# Side-chain changes in a minibinder against an Oscillochloris MPN protein

The target is a Mov34/MPN/PAD-1 family protein from Oscillochloris, and the sequence used may cover only one domain of it. The site combines a helix, strand residues and nearby loops.

Target sequence: MIRLAPHLAAEIARHAEATYPEECVGWLLGQFDGDTKIVQAVVAVPNRSTGDRRTQFRLDPHDYLQVDRQARSLGMEVVGCYHSHPNAPAHPSSHDRYGAAGGGPSFSFLIQALWAGRATTLQAWYRPDHEADFVAEALL

Starting binder, 63 residues: DEADREIDKIVAFLLFMLGLDPEESEEEFRYIRRFFREKNLRGINELSDEALSEIRRALEEFR

In silico complex, binder last:
Amino acid sequence: MIRLAPHLAAEIARHAEATYPEECVGWLLGQFDGDTKIVQAVVAVPNRSTGDRRTQFRLDPHDYLQVDRQARSLGMEVVGCYHSHPNAPAHPSSHDRYGAAGGGPSFSFLIQALWAGRATTLQAWYRPDHEADFVAEALL
Amino acid sequence: DEADREIDKIVAFLLFMLGLDPEESEEEFRYIRRFFREKNLRGINELSDEALSEIRRALEEFR
């Protein structure tokens, strides 16, 4: 499961609404407590896609390395990522399938749906392995 | 076995961040997977900036 305090959920929602109608993306930082991810911070990053950012997002591995170094210096780890779906449900697409593969079962993938520019549903997902479909993760 | 599946997820995510579809980039996938296995890496976070640049440069030669 993943624990996300209301003020952090609000940060994701604000980032998604400010980026609408394009997809936003960011990192989830925190701690592992067994199978639970305790989110302590969110880090917004630019959507690096050169395609249509209304339906695509892309990350840069150098940005990941920098965020990871910063997290470790503060006693945290990257525990997942989030992105938004403008005018689409908070359900993983085929493109998202590869985006969530990098963390394995210990990597949470949050999707923030927006409808008419307003943040609505936030859902958490993970993949048990690269051959498995996404599994819904309890978001508390 | 389980470690191999975890490495494959990490490689797929790295390819995605590099702008490649893992299912359409088998040679690139195998190159990175070998890189991680030979250096006993278990995450993207264990790469140096130099190693990441080396991987990027090597993958451009497959295209």

At the outset, the binder's first helix presents F13, F16 and M17 to a largely hydrophobic target surface that includes W27, F57, L59, Y64 and F107. Its third helix lies against target P61 and H62, with salt bridges to target D60 and R69.

All structures and binding effects are predictions from modelled interfaces, and none is measured. Each mutant is made from, and compared with, the best design so far, called the template. Changes always refer to the binder.

## 1. L15F+R56N

The binder with L15F+R56N is predicted to outbind the template, here the starting design. In the third helix, R56 gives up its salt bridge to target D60, and asparagine only grazes target H62. Position 15, in the first helix, has no persistent target contact with either side chain. Nearby, binder F13 gains target Y64, and binder F16 gains target C81 and F109. Better seating of the first helix may explain the gain, but neither change can be credited alone. Both enter the template.

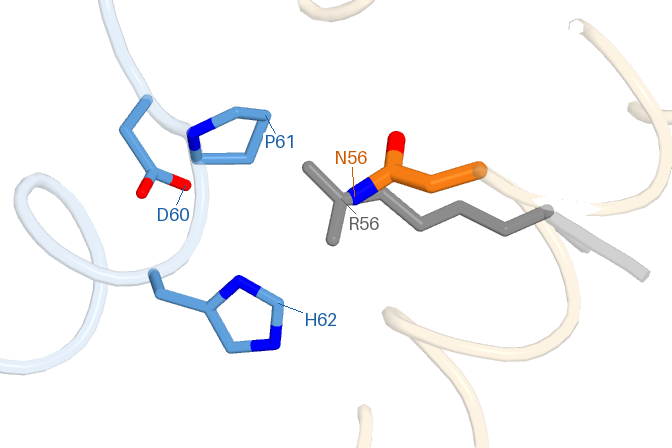
R56N near target D60, P61 and H62, with the old side chain in gray, the new one in orange and target residues in blue. Dashes in these pictures mark polar contacts in a single prediction; only those that persist from model to model count as bonds in the text.

## 2. N56M

With N56M in place, the binder is expected to bind much better. The short, polar asparagine scarcely reaches target H62, whereas methionine rests against target P61. A flexible nonpolar side chain suits the proline ring, and burying that surface is the likely source of the gain. M56 is carried forward.

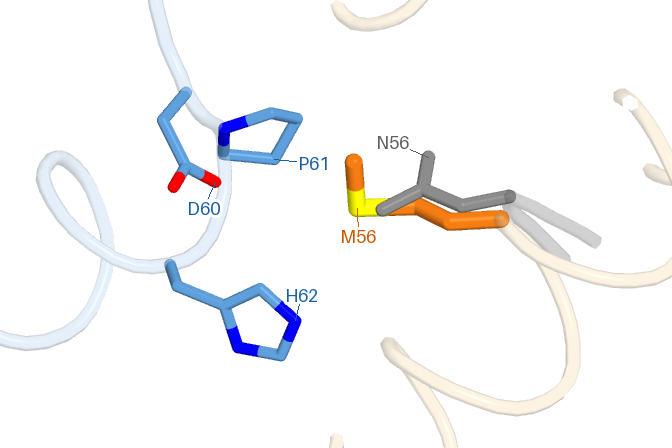
N56M beside target D60, P61 and H62.

## 3. F13L+I44P+N45K

F13L+I44P+N45K sharply worsens predicted binding. In the first helix, L13 keeps target W27 and Y64 but loses F107. In the loop before the third helix, proline only skims target Y64 and L65, which I44 contacts well. N45 lightly touches target L65, D68 and R72, while lysine retains only a faint contact with R72. Binder L47 gains target L65, but hydrophobic contact thins at both 13 and 44. This mutant cannot apportion the loss, and the template is unchanged.

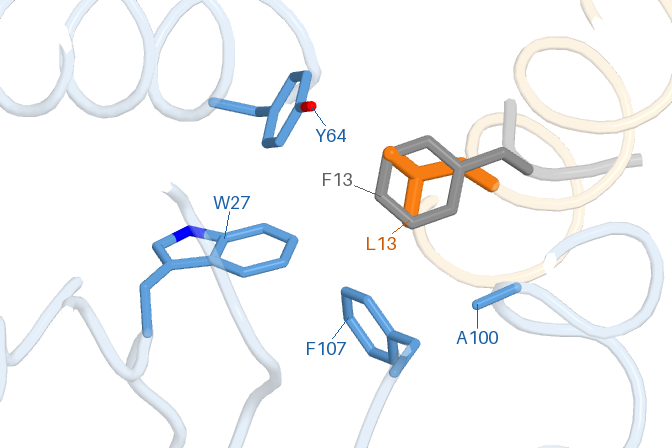
F13L among target W27, Y64, A100 and F107.

## 4. I44P

Carrying I44P, the modelled complex appears far less stable than the template's. Isoleucine covers target Y64 and L65, while proline leaves Y64 and only brushes L65. Proline has less reach and restricts the loop backbone, either of which could spoil the fit against the target helix. This change alone suffices for a loss of the kind seen in mutant 3. I44 stays.

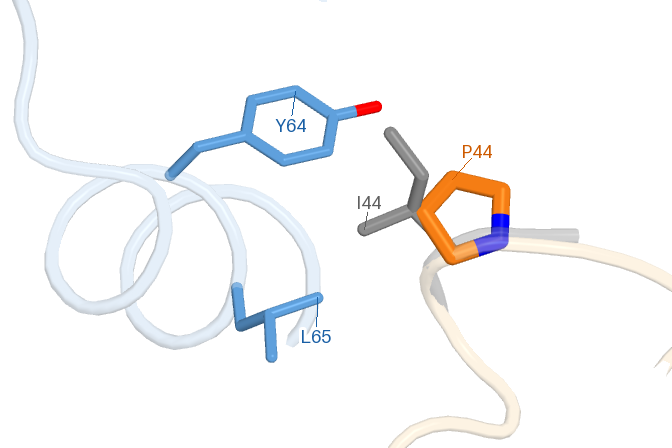
I44P next to target Y64 and L65.

## 5. F16W

For F16W, predicted binding is essentially flat. F16, in the first helix, sits in a pocket formed by target F57, L59, C81, G99, A100 and F109, and its backbone hydrogen-bonds to that of G99. Tryptophan loses this bond and the A100 contact, keeps the rest and reaches target W27. The pocket seems to accommodate a larger aromatic ring, with gains and losses roughly cancelling. The template keeps F16.

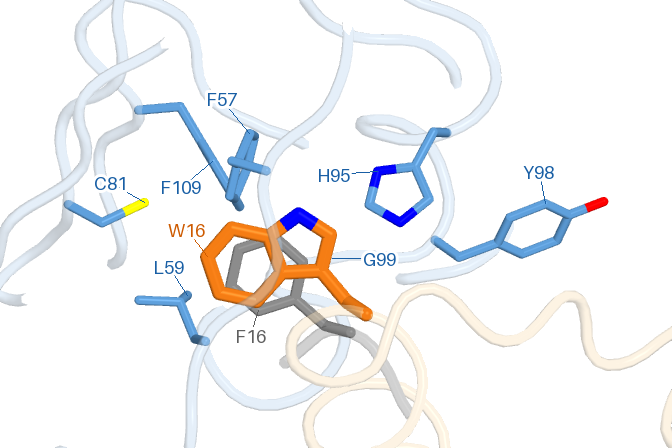
F16W among target F57, L59, C81, H95, Y98, G99 and F109.

## 6. F16L

Next to the template, the F16L variant is predicted to bind far worse. Leucine contacts target W27, L59 and A100, but loses F57, C81, G99 and F109 along with the backbone bond to G99. The binder also shifts. Its F13 leaves target F107, L14 leaves target P61, and M17 loses a backbone hydrogen bond to target L59. New salt bridges, from binder R5 to target E77 and binder E6 to target R72, do not compensate.

Since tryptophan is tolerated without the G99 bond, the likelier problem is that leucine underfills a pocket that anchors the helix. The change is dropped.

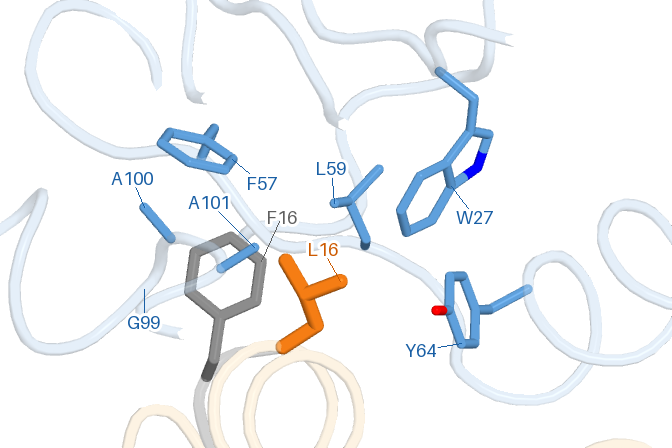
F16L with target W27, F57, L59, Y64, G99, A100 and A101.

## 7. F16Y+P22L+D49M

The binder with F16Y+P22L+D49M underperforms the template in the predictions. Tyrosine preserves most of the pocket contacts and the backbone bond to target G99, but loses target L59. In the loop after the first helix, P22L removes a marginal contact with G99. In the third helix, D49M trades a salt bridge to target R69 for contact with target H62, L65 and Q66. A hydroxyl in a nonpolar pocket and a lost charge pair are both plausible costs, but they are not separated here. None of the changes is kept.

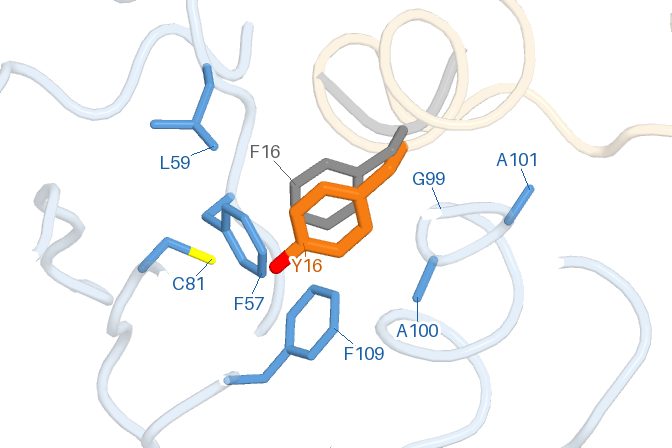
F16Y among target F57, L59, C81, G99, A100, A101 and F109.

## 8. D8F+A12L+F13L

With D8F+A12L+F13L in place, predicted binding stays about the same. All three lie in the first helix. D8 has no lasting target contact, whereas phenylalanine meets target H130. A12 only grazes target G99, whereas leucine reaches target G102 and H130. Meanwhile L13 holds target Y64 but loses W27 and F107, and binder I44 loses target L65. The new contacts may offset the lost ones. The template remains as it is.

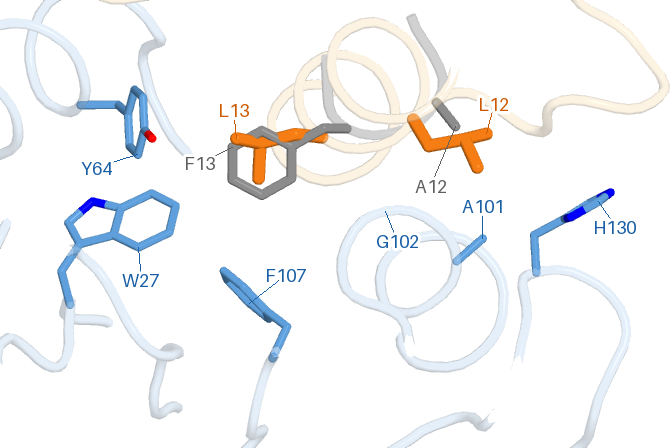
F13L and A12L near target W27, Y64, A101, G102, F107 and H130.

## 9. D8F+A12L+S48T

D8F+A12L+S48T improves predicted binding. F8 and L12, a helical turn apart, both lie against target H130, which neither original residue engages. Its imidazole ring offers a flat face for such nonpolar side chains. Loop position 48 touches target R69 only lightly as either serine or threonine.

The H130 contacts are the most evident explanation, although no change is isolated. The contrast with mutant 8 suggests that F13L has a cost, but S48T also differs between the two. All three changes join the template.

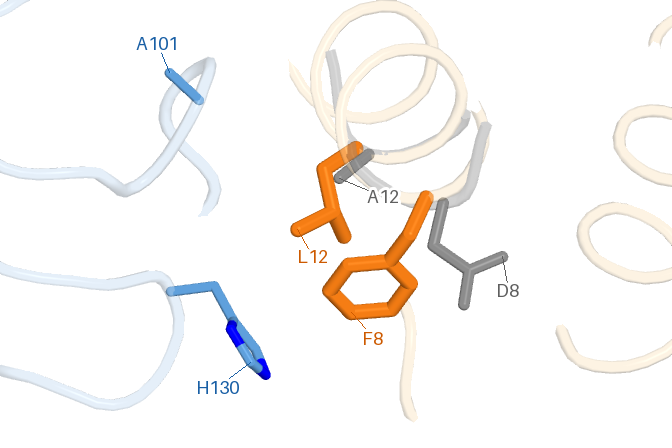
A12L and D8F near target A101 and H130.

## 10. I44P

Carrying I44P on the updated template, the complex is predicted to be much less stable. As in mutant 4, isoleucine's contacts with target Y64 and L65 dwindle to a glancing touch on L65. The added contacts at target H130 apparently do not make this loop anchor dispensable. I44 is retained.

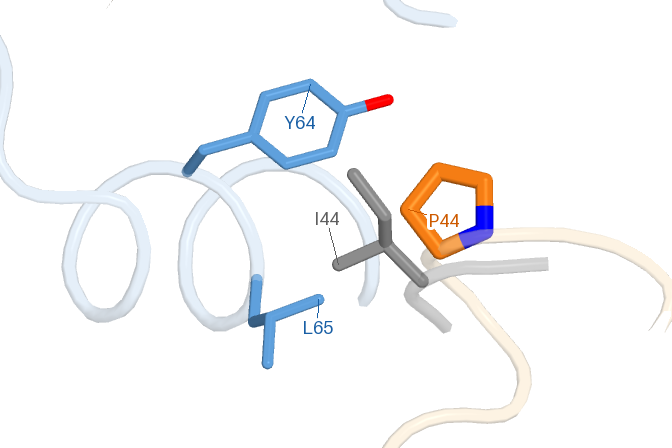
I44P beside target Y64 and L65.

## 11. F13L+I44P+N45K

For F13L+I44P+N45K, predicted binding is down by a wide margin. This time L13 retains target W27, Y64 and F107, so the loss need not involve missing partners there. P44 again leaves target Y64 and scarcely meets L65, and K45 exchanges asparagine's light contacts for a position against target R72. Given mutant 10, the proline could account for the result by itself. The set is discarded.

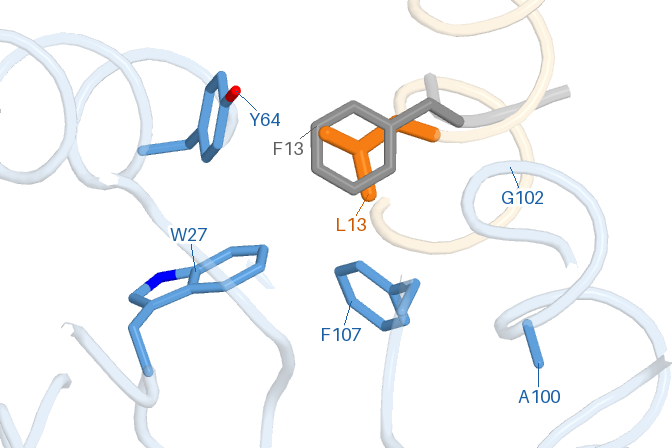
F13L among target W27, Y64, A100, G102 and F107.

## 12. N45H

Next to the template, the N45H variant is expected to bind about equally well. Asparagine makes only slight contact with target L65, D68 and R72, while histidine lies against R72 and hydrogen-bonds to it. A mostly neutral imidazole is compatible with arginine, but a bond at the interface edge may do little more than replace one to water. N45 stays.

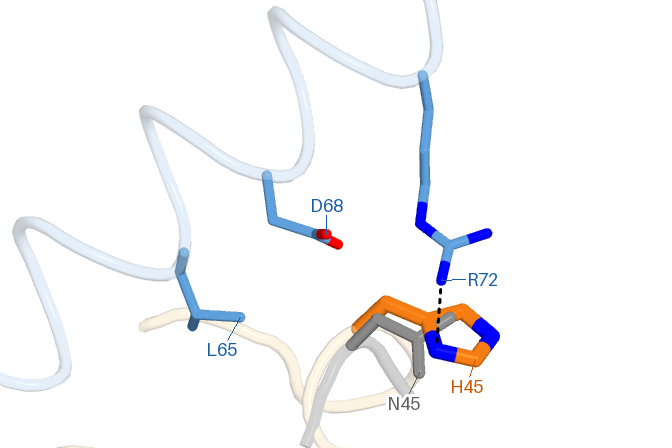
N45H near target L65, D68 and R72.

## 13. N45K

The binder with N45K is predicted to underperform the template. Lysine replaces asparagine's light contacts with a positive charge close to target R72. Binder L47 also loses its backbone hydrogen bond to target R69, although binder D49 gains contact with target H62. Because asparagine and histidine are both tolerated, charge repulsion is a reasonable explanation, perhaps with some disturbance of the loop. The change is not adopted.

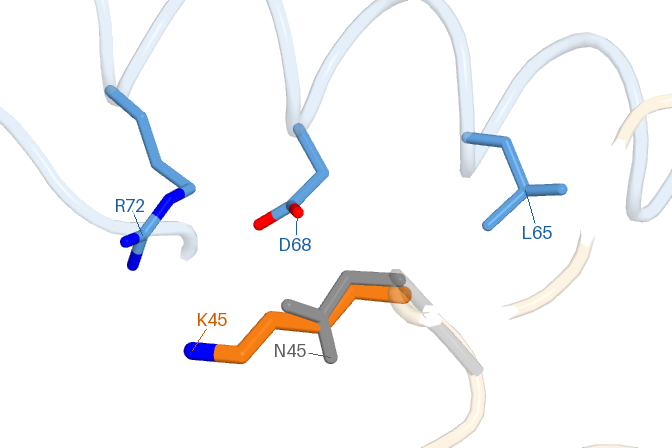
N45K near target L65, D68 and R72.

## 14. D1S+F13L+I44P

With D1S+F13L+I44P in place, the binder is expected to bind much worse. The N-terminal residue has no consistent target contact in either form. L13 keeps target W27 and Y64 but loses F107, and P44 only skirts target Y64, L65 and D68. Binder L47 picks up L65, as in mutant 3, again without rescue. The result fits the effect of I44P alone and says little about the other changes. The template stands.

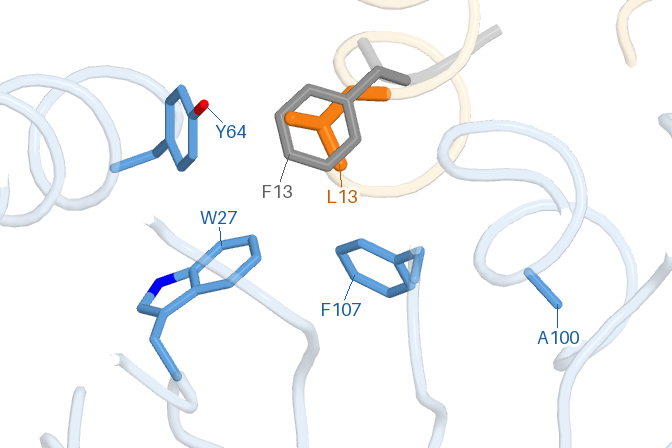
F13L with target W27, Y64, A100 and F107.

## 15. I10F

I10F greatly worsens predicted binding. Neither side chain at this first-helix position holds a target contact, so direct contacts do not explain the result. Elsewhere, binder F8 loses target H130, M17 loses its backbone bond to target L59, and binder E23 approaches the like-charged target E131. Binder I44 and D49 gain target D68 and H62, respectively. The bulkier ring may disturb the binder's own packing and thereby displace the helix. I10 is kept.

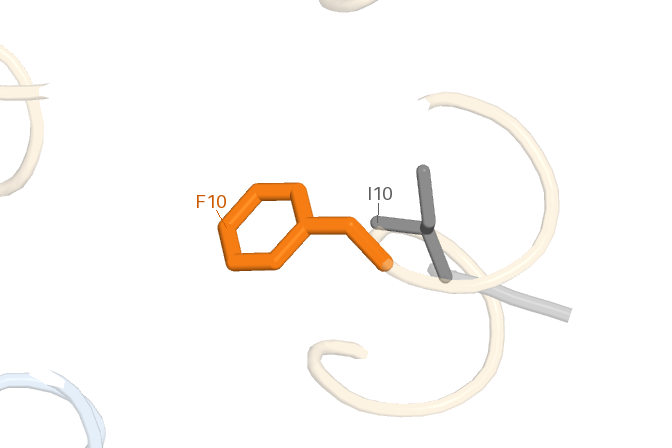
I10F, with no target residue close enough to be drawn.

## 16. N45K+L47I

Carrying N45K+L47I, the modelled complex appears far less stable than the template's. Unlike asparagine, K45 forms a salt bridge with target D68, but it also sits near the positive R72. In the same loop, I47 contacts target L65 and lacks the backbone hydrogen bond that L47 makes to target R69.

The loss exceeds that of N45K alone, suggesting an added cost of L47I in this setting. The R69 bond is absent in both mutants and cannot explain the difference, though a β-branched side chain may fit the loop poorly. Neither change is retained.

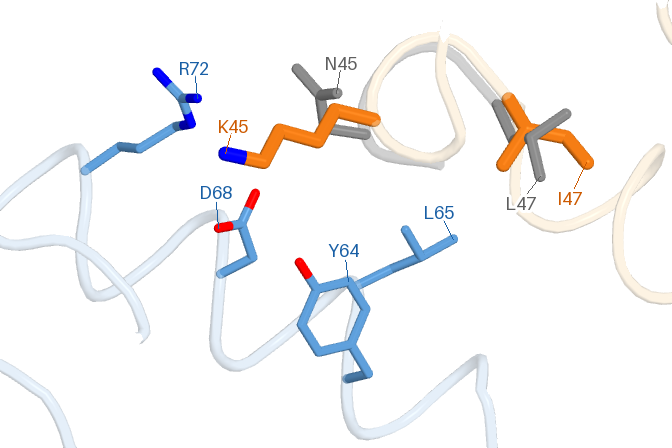
N45K and L47I near target Y64, L65, D68 and R72.

## Final design and site preferences

The best design is mutant 9, which carries D8F+A12L+L15F+S48T+R56M relative to the start. It is predicted to bind far better than the starting binder, with a confidently modelled interface.

Final sequence: DEADREIFKIVLFLFFMLGLDPEESEEEFRYIRRFFREKNLRGINELTDEALSEIMRALEEFR

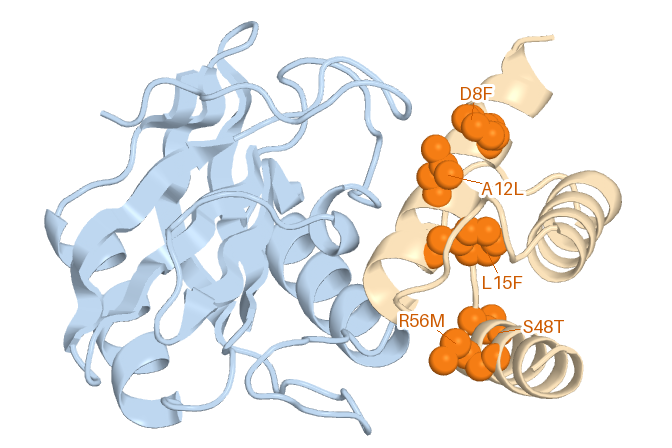
The whole final complex, with the target in pale blue, the binder in pale orange and side chains that differ from the start as orange spheres.

The predictions favor a hydrophobic first helix anchored by an aromatic residue at binder position 16, in the pocket around target F57, L59, C81 and F109. Phenylalanine and tryptophan serve about equally, while tyrosine is unresolved. Binder F13 and M17 cover target W27 and Y64, and large nonpolar residues at 8 and 12 appear useful together against target H130.

On the target helix, the models favor methionine at binder position 56 against P61 and isoleucine at 44 against Y64 and L65. A neutral polar residue suits position 45, beside target R72. Binder D49 and the L47 backbone both engage target R69 in the best design, though neither is changed alone.

The predictions argue against leucine at 16, proline at 44, lysine at 45, especially with isoleucine at 47, and phenylalanine at 10, even though that position makes no lasting contact with the target.